Student: The target is an ART-PolyVal-like domain-containing protein from Phyllobacteriaceae, possibly just one domain of it. Its sequence is: MSESDNIVIGYHGSYREITQFSALRYEGVGGIYFTLAADVAWSYAKDAYIDEDNVPTVMTASLRIRKPFPMTGIESQELTIERIAELKAQGYDAVYGMTAPGEEVVEVAVFDPDQIEITAVEARSEPEPSLPRF

The starting design is a 79-residue minibinder with three helices: SSEEFIKLLIELIKEFEKLKERQKNEDEVVKGLVAQVKADDPDLSDEKAYKLARKQHKKRNEVWESLLREKLKELIEAQ

Where does it sit?

Tutor: It covers helices bearing the target's Tyr44, Asp47, Ile74 and Gln77, a strand bearing Val106, and loops around Tyr15, Ile50 and Thr99. Every structure and outcome here is a computed prediction, not a laboratory measurement.

Student: The binder's Gln36 makes a backbone hydrogen bond with the target's Arg25, and its Val63 rests against the target's Val40 and Tyr44. Would Gln36→Asp with Val63→Tyr make the binder better?

Tutor: Probably not; predicted binding looks worse. Asp36 touches the target's Val29 instead, and Tyr63 keeps Val40 but loses Tyr44. The ring may fit poorly, though either replacement could be responsible. The starting design stays.

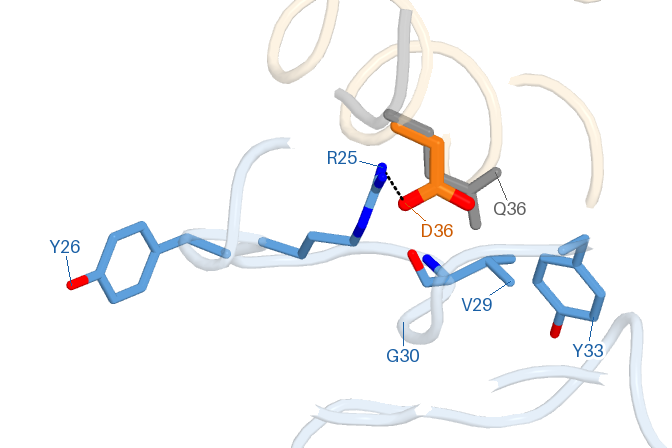
Gln36→Asp near the target's Arg25 and Val29, with the old side chain gray, the new one orange and target residues blue. Throughout, dashed lines are the polar contacts of just the one model drawn; the text follows the consensus of the predictions, so the two can differ.

Student: The binder's Asp40 meets the target's Arg16 and Ile18 and forms a salt bridge with Arg25. Its Arg60 touches the target's Tyr44 and hydrogen-bonds to Gln77. What verdict would you give Asp40→Asn with Arg60→Gln?

Tutor: Favourable; predicted binding goes up. Asn40 trades the salt bridge for a hydrogen bond to the target's Ser22 backbone, while Gln60 still reaches Tyr44 and Gln77. Elsewhere, the binder's Lys18 pairs with the target's Glu75, and its second helix meets the target's Val29 loop. Neutral amides may suit these polar partners, but their effects cannot be separated. Both carry forward into the best design so far.

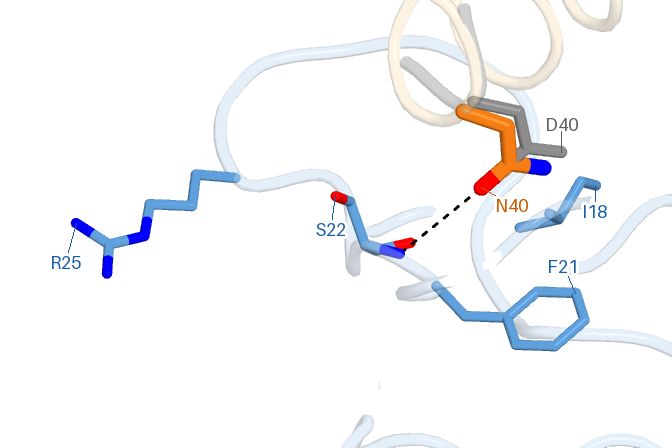
Asp40→Asn with the target's Ile18, Ser22 and Arg25.

Student: The binder's Glu15 lies against the target's Thr72, near the similarly charged Glu75. Can you tell me whether Glu15→Gln improves or worsens binding?

Tutor: Neither; the prediction looks neutral, so it is not kept. Gln15 removes the like charge but only grazes the target around Thr72 and Thr99. Perhaps the repulsion costs little.

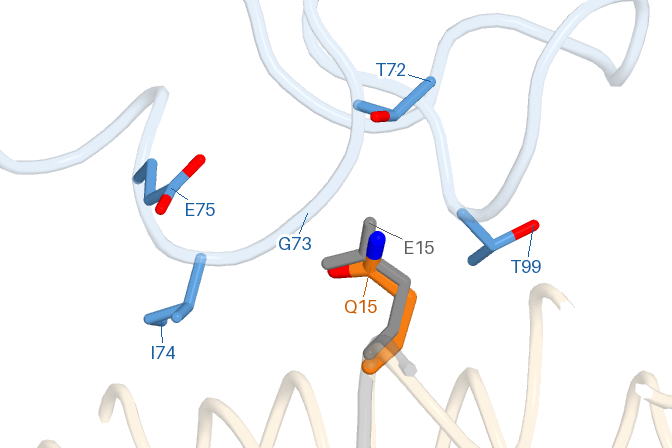
Glu15→Gln near the target's Thr72, Glu75 and Thr99.

Student: The binder's Leu52 nestles against the target's Tyr15, Ala48 and Ile50, and its Val63 against Val40 and Tyr44. Would Leu52→Tyr with Val63→Ile make it better?

Tutor: Probably not; predicted binding looks unchanged, and neither is kept. Both larger side chains retain the same partners, suggesting that these nonpolar patches tolerate some bulk without rewarding it.

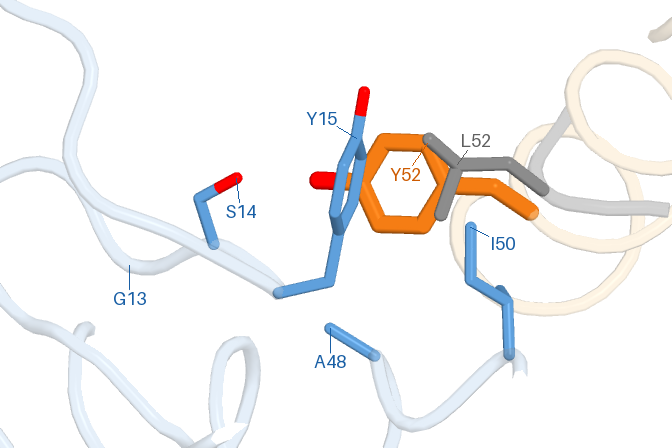
Leu52→Tyr beside the target's Tyr15, Ala48 and Ile50.

Student: The binder's Ala39 touches the target's Leu24 and makes a backbone hydrogen bond with Ser22. Its Lys48 touches the target's Ile50 and pairs with Asp51. What is your verdict on Ala39→Ile with Lys48→Ser?

Tutor: Neutral; modelled binding is flat, and both are dropped. Ile39 leans on Ser22 and Leu24 without the hydrogen bond, while Ser48 loses the salt bridge and just brushes Ile50. That bridge may be dispensable, or added packing may offset its loss.

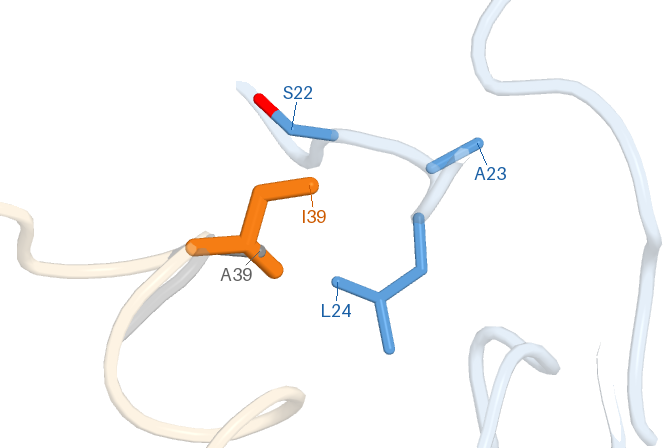
Ala39→Ile beside the target's Ser22, Ala23 and Leu24.

Student: The binder's Leu8 only skims the target's Ala100 and Glu103. Does Leu8→Ile improve or worsen binding?

Tutor: Neither, by the prediction, so leucine stays. Ile8 has no lasting contact with the target, and this peripheral position seems to contribute little.

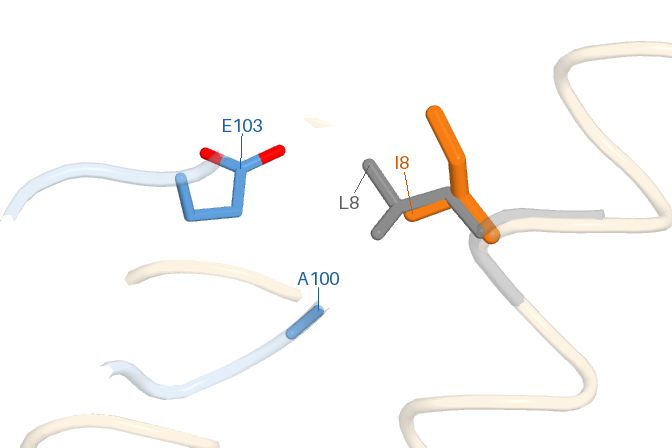
Leu8→Ile near the target's Ala100 and Glu103.

Student: The binder's Leu19 rests on the target's Ile74, and its Ala39 still meets Ser22 and Leu24. Would Leu19→Asn with Ala39→Ile make it better?

Tutor: Probably not; the modelled interface looks worse, and the variant is discarded. Asn19 still touches Ile74, and Ile39 meets Ser22 and Leu24, this time keeping the backbone bond. However, the binder's Lys18 loses its salt bridge, and its Gly32 and Leu33 leave the target's Val29. Since Ile39 appears in a neutral variant too, I suspect the polar asparagine against nonpolar Ile74, though it is not tested alone.

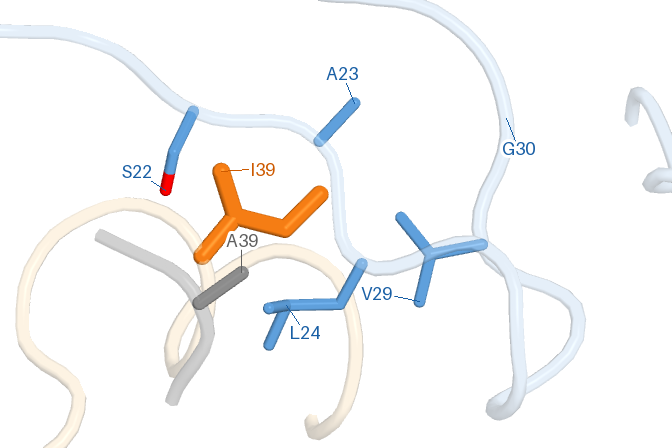
Ala39→Ile near the target's Ser22, Leu24 and Val29.

Student: The binder's Lys51 touches the target's Ile50, and its Leu68 touches Thr99. What verdict would you give Lys51→Met with Leu68→Tyr?

Tutor: Neutral; expected binding is flat, so neither stays. Met51 keeps Ile50, much as lysine's hydrocarbon stem does. Tyr68 keeps Thr99, reaches the target's Gly73 and hydrogen-bonds to the Ile74 backbone. The binder's Lys71 loses its bridge to the target's Glu104, but the contacts do not settle why the additions bring no gain.

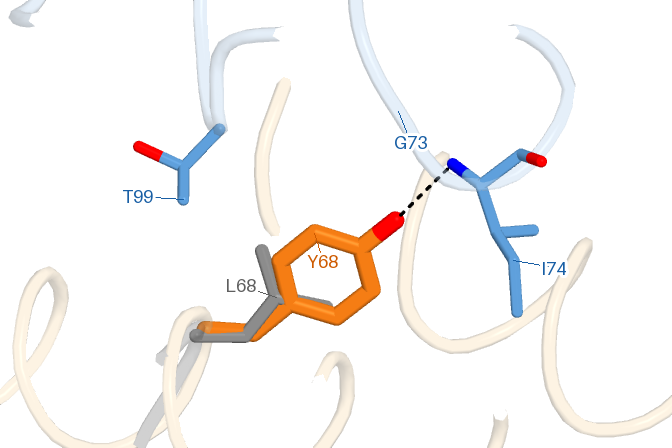
Leu68→Tyr with the target's Gly73, Ile74 and Thr99.

Student: The binder's Leu67 sits against the target's Val106. Can you tell me whether Leu67→Ala improves or worsens binding?

Tutor: It improves predicted binding and joins the best design so far. Ala67 still touches Val106, while the binder's Trp64 and Lys71 lose the target's Glu107 and Glu104, respectively. These contacts do not explain the gain. A small, helix-favouring residue may simply let the third helix settle more comfortably.

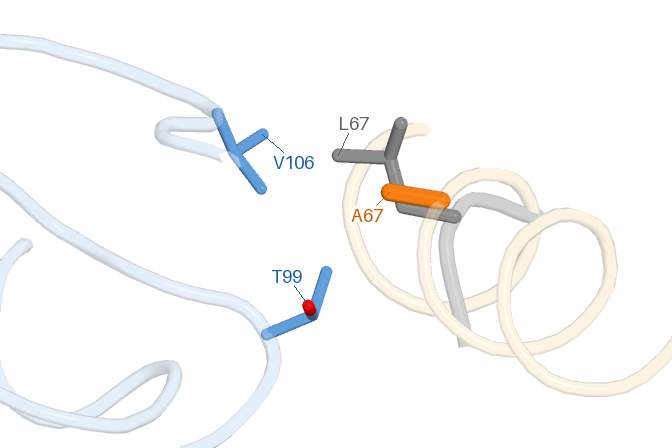
Leu67→Ala near the target's Thr99 and Val106.

Student: The binder's Arg54 has no persistent partner on the target. Would Arg54→Lys make it better?

Tutor: Probably not; the prediction looks unchanged, and arginine stays. Lys54 also finds no partner and carries the same charge, so the target probably sees little difference.

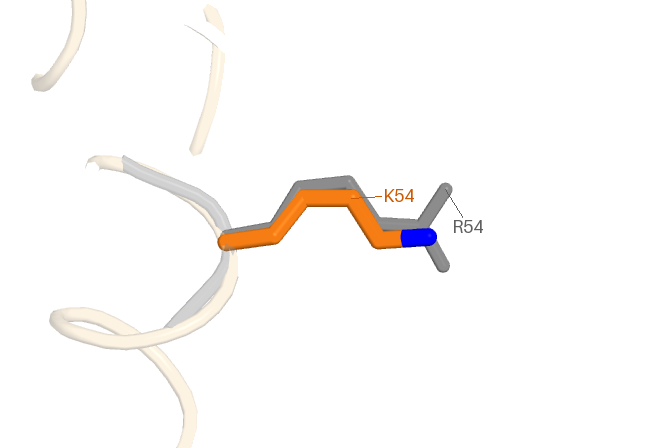
Arg54→Lys, with no target residue close enough to draw.

Student: The binder's Glu15 touches the target's Thr72, while its Val37 makes no regular contact. What is your verdict on Glu15→Gln with Val37→Ile?

Tutor: Neutral; computed binding is flat, and neither is adopted. Gln15 keeps Thr72, and Ile37 stays clear of the target. Both replacements are conservative in shape, which may be why little changes.

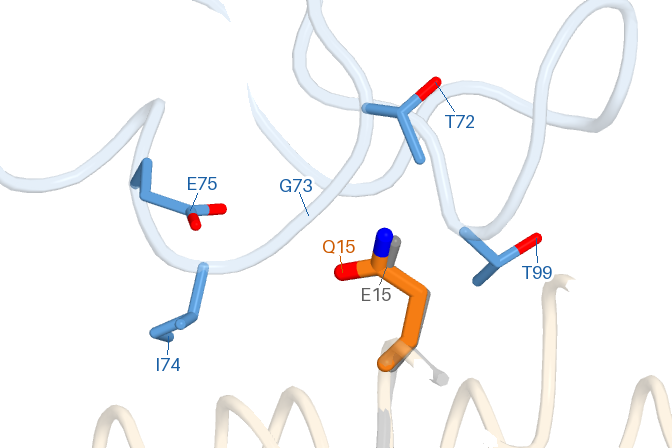
Glu15→Gln near the target's Thr72, Ile74 and Glu75.

Student: With the binder's Glu15 still against the target's Thr72, does Glu15→Gln alone improve or worsen this version?

Tutor: Neither; it again looks neutral in the prediction and is left out. Gln15 touches Thr72 too, so that contact apparently needs no charge.

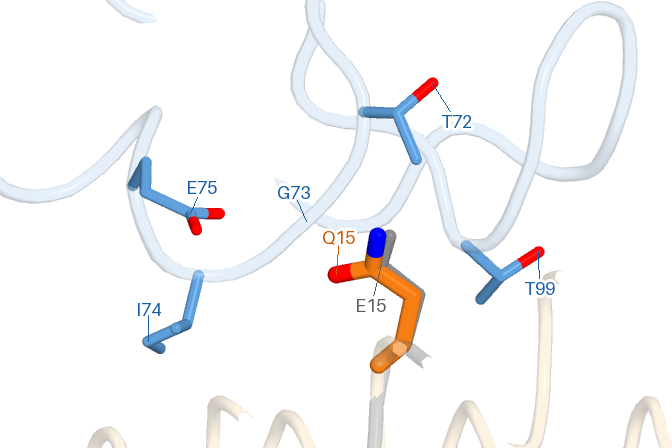
Glu15→Gln beside the target's Thr72, Gly73 and Glu75.

Student: Would Glu15→Gln, at that Thr72 contact, help together with Arg54→Lys, at the binder position that has no partner?

Tutor: Probably not; predicted binding looks unchanged, so both are set aside. Gln15 stays on Thr72 and Lys54 remains free. The two neutral replacements show no sign of cooperating.

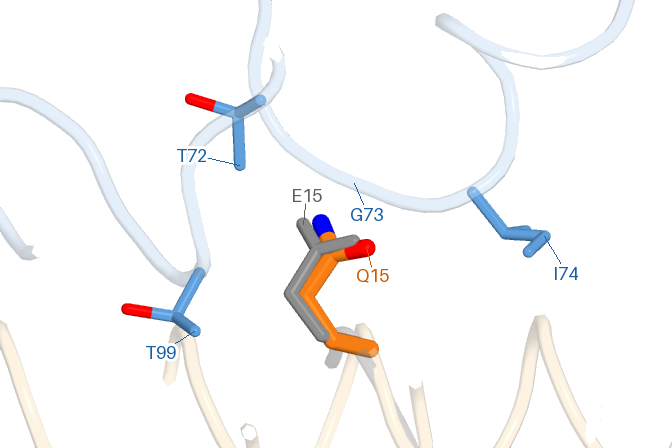
Glu15→Gln near the target's Thr72, Ile74 and Thr99.

Student: The binder's Val37 has no stable contact with the target. What verdict would you give Val37→Ile alone?

Tutor: Neutral; expected binding is flat, and valine stays. Ile37 does not engage the target either. The binder's Lys59 loses its hydrogen bond to the target's Ser43, apparently at little cost.

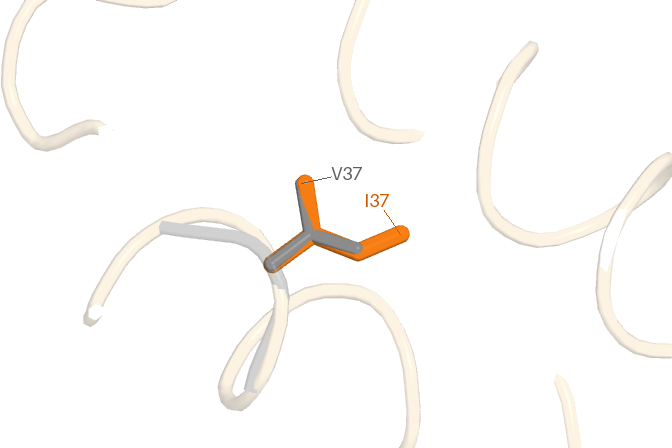
Val37→Ile, with no target residue near enough to show.

Student: The binder's Glu28 also lacks a consistent partner on the target. Does Glu28→Gly improve or worsen binding?

Tutor: Neither; the prediction is neutral, and it is not kept. Gly28 makes no lasting contact. Glycine can loosen a helix, but no penalty is evident here.

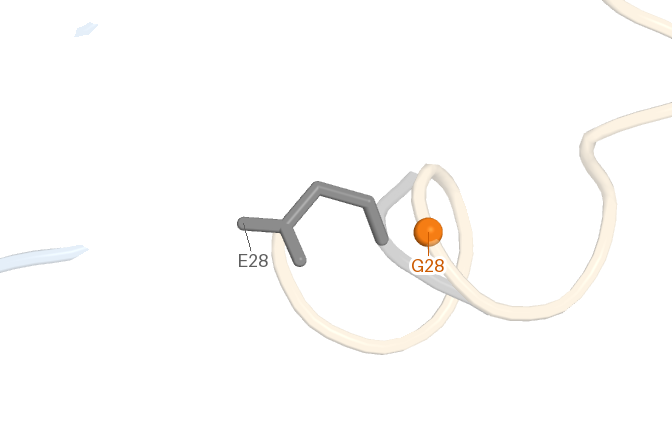
Glu28→Gly, with no target residue in drawing range.

Student: The binder's Glu15 touches the target's Thr72, and its Ala39 has the backbone bond with Ser22. Would Glu15→Thr with Ala39→His make it better?

Tutor: Probably not; predicted binding looks worse, so both are rejected. Thr15 shifts to the target's Thr99 and hydrogen-bonds to its backbone. His39 lies along the target's Ser22 to Leu24, bonding to the Ala23 and Leu24 backbone. Meanwhile, the binder's Leu33 loses the target's Val29, and its Gln36 loses a bond to the target's Gly31. The new bonds may come at the expense of that loop's fit, but neither replacement can be singled out.

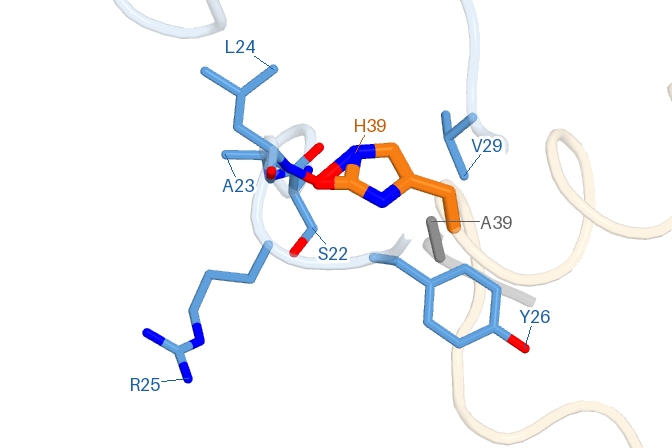
Ala39→His beside the target's Ser22, Ala23 and Leu24.

Student: The binder's Val29 only brushes the target's Glu78, and its Gln56 has no regular partner. What verdict would you give Val29→Thr with Gln56→Leu?

Tutor: Favourable; predicted binding goes up, and both are kept. Thr29 hydrogen-bonds to Glu78, and Leu56 settles against the target's Tyr44, while the binder's Gln60 regains its hold on Gln77. A hydroxyl facing a carboxylate and a nonpolar side chain facing an aromatic ring are both plausible reasons, though their shares are unknown.

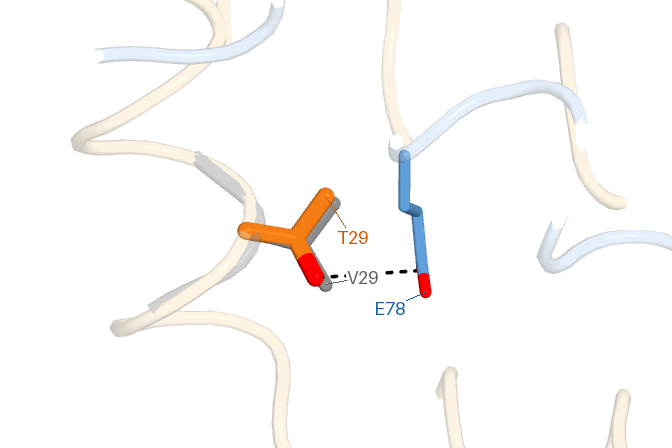
Val29→Thr beside the target's Glu78.

Student: Which design is best overall?

Tutor: That variant, carrying Val29→Thr, Asp40→Asn, Gln56→Leu, Arg60→Gln and Leu67→Ala. It is predicted to bind far better than the start, with a confidently modelled interface. Its sequence is: SSEEFIKLLIELIKEFEKLKERQKNEDETVKGLVAQVKANDPDLSDEKAYKLARKLHKKQNEVWESALREKLKELIEAQ

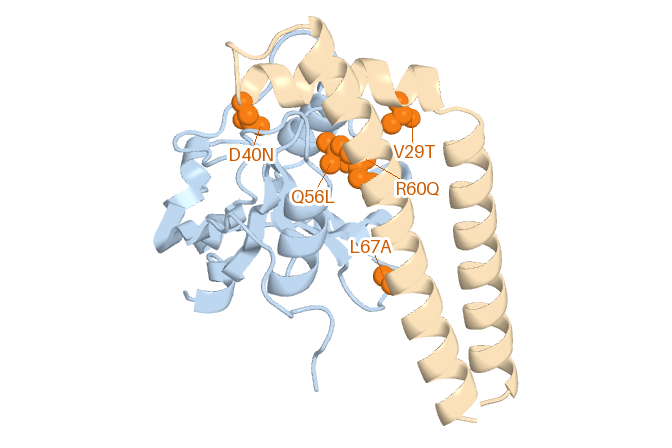
The final complex, with the target pale blue, the binder pale orange and side chains that differ from the start as orange spheres.

Student: What does this target want from a binder?

Tutor: The predictions favour nonpolar packing along the binder's third helix: Leu52 against the target's Tyr15, Ala48 and Ile50, Leu56 and Val63 around Tyr44, and a small Ala67 at Val106. The binder's Trp64 spans the target's Ile74, Gln77, Met98 and Val106 and looks central, although it is never replaced. Leu19, on the first helix, also covers Ile74.

Around that packing, the favoured design matches polar partners. Its Thr29, Asn40 and Gln60 hydrogen-bond to the target's Glu78, Ser22 backbone and Gln77, respectively. Its Lys18, Arg22, Lys59 and Lys71 pair with the target's Glu75, Glu78, Asp47 and Glu103.

The predictions argue against the pairs Asp36 with Tyr63, Asn19 with Ile39, and Thr15 with His39. The latter two both loosen the second helix's contact with the target's Val29 loop, which looks worth preserving. They also offer little reward for the replacements tried at binder positions 8, 28, 37 and 54, which lie at or beyond the edge of the interface.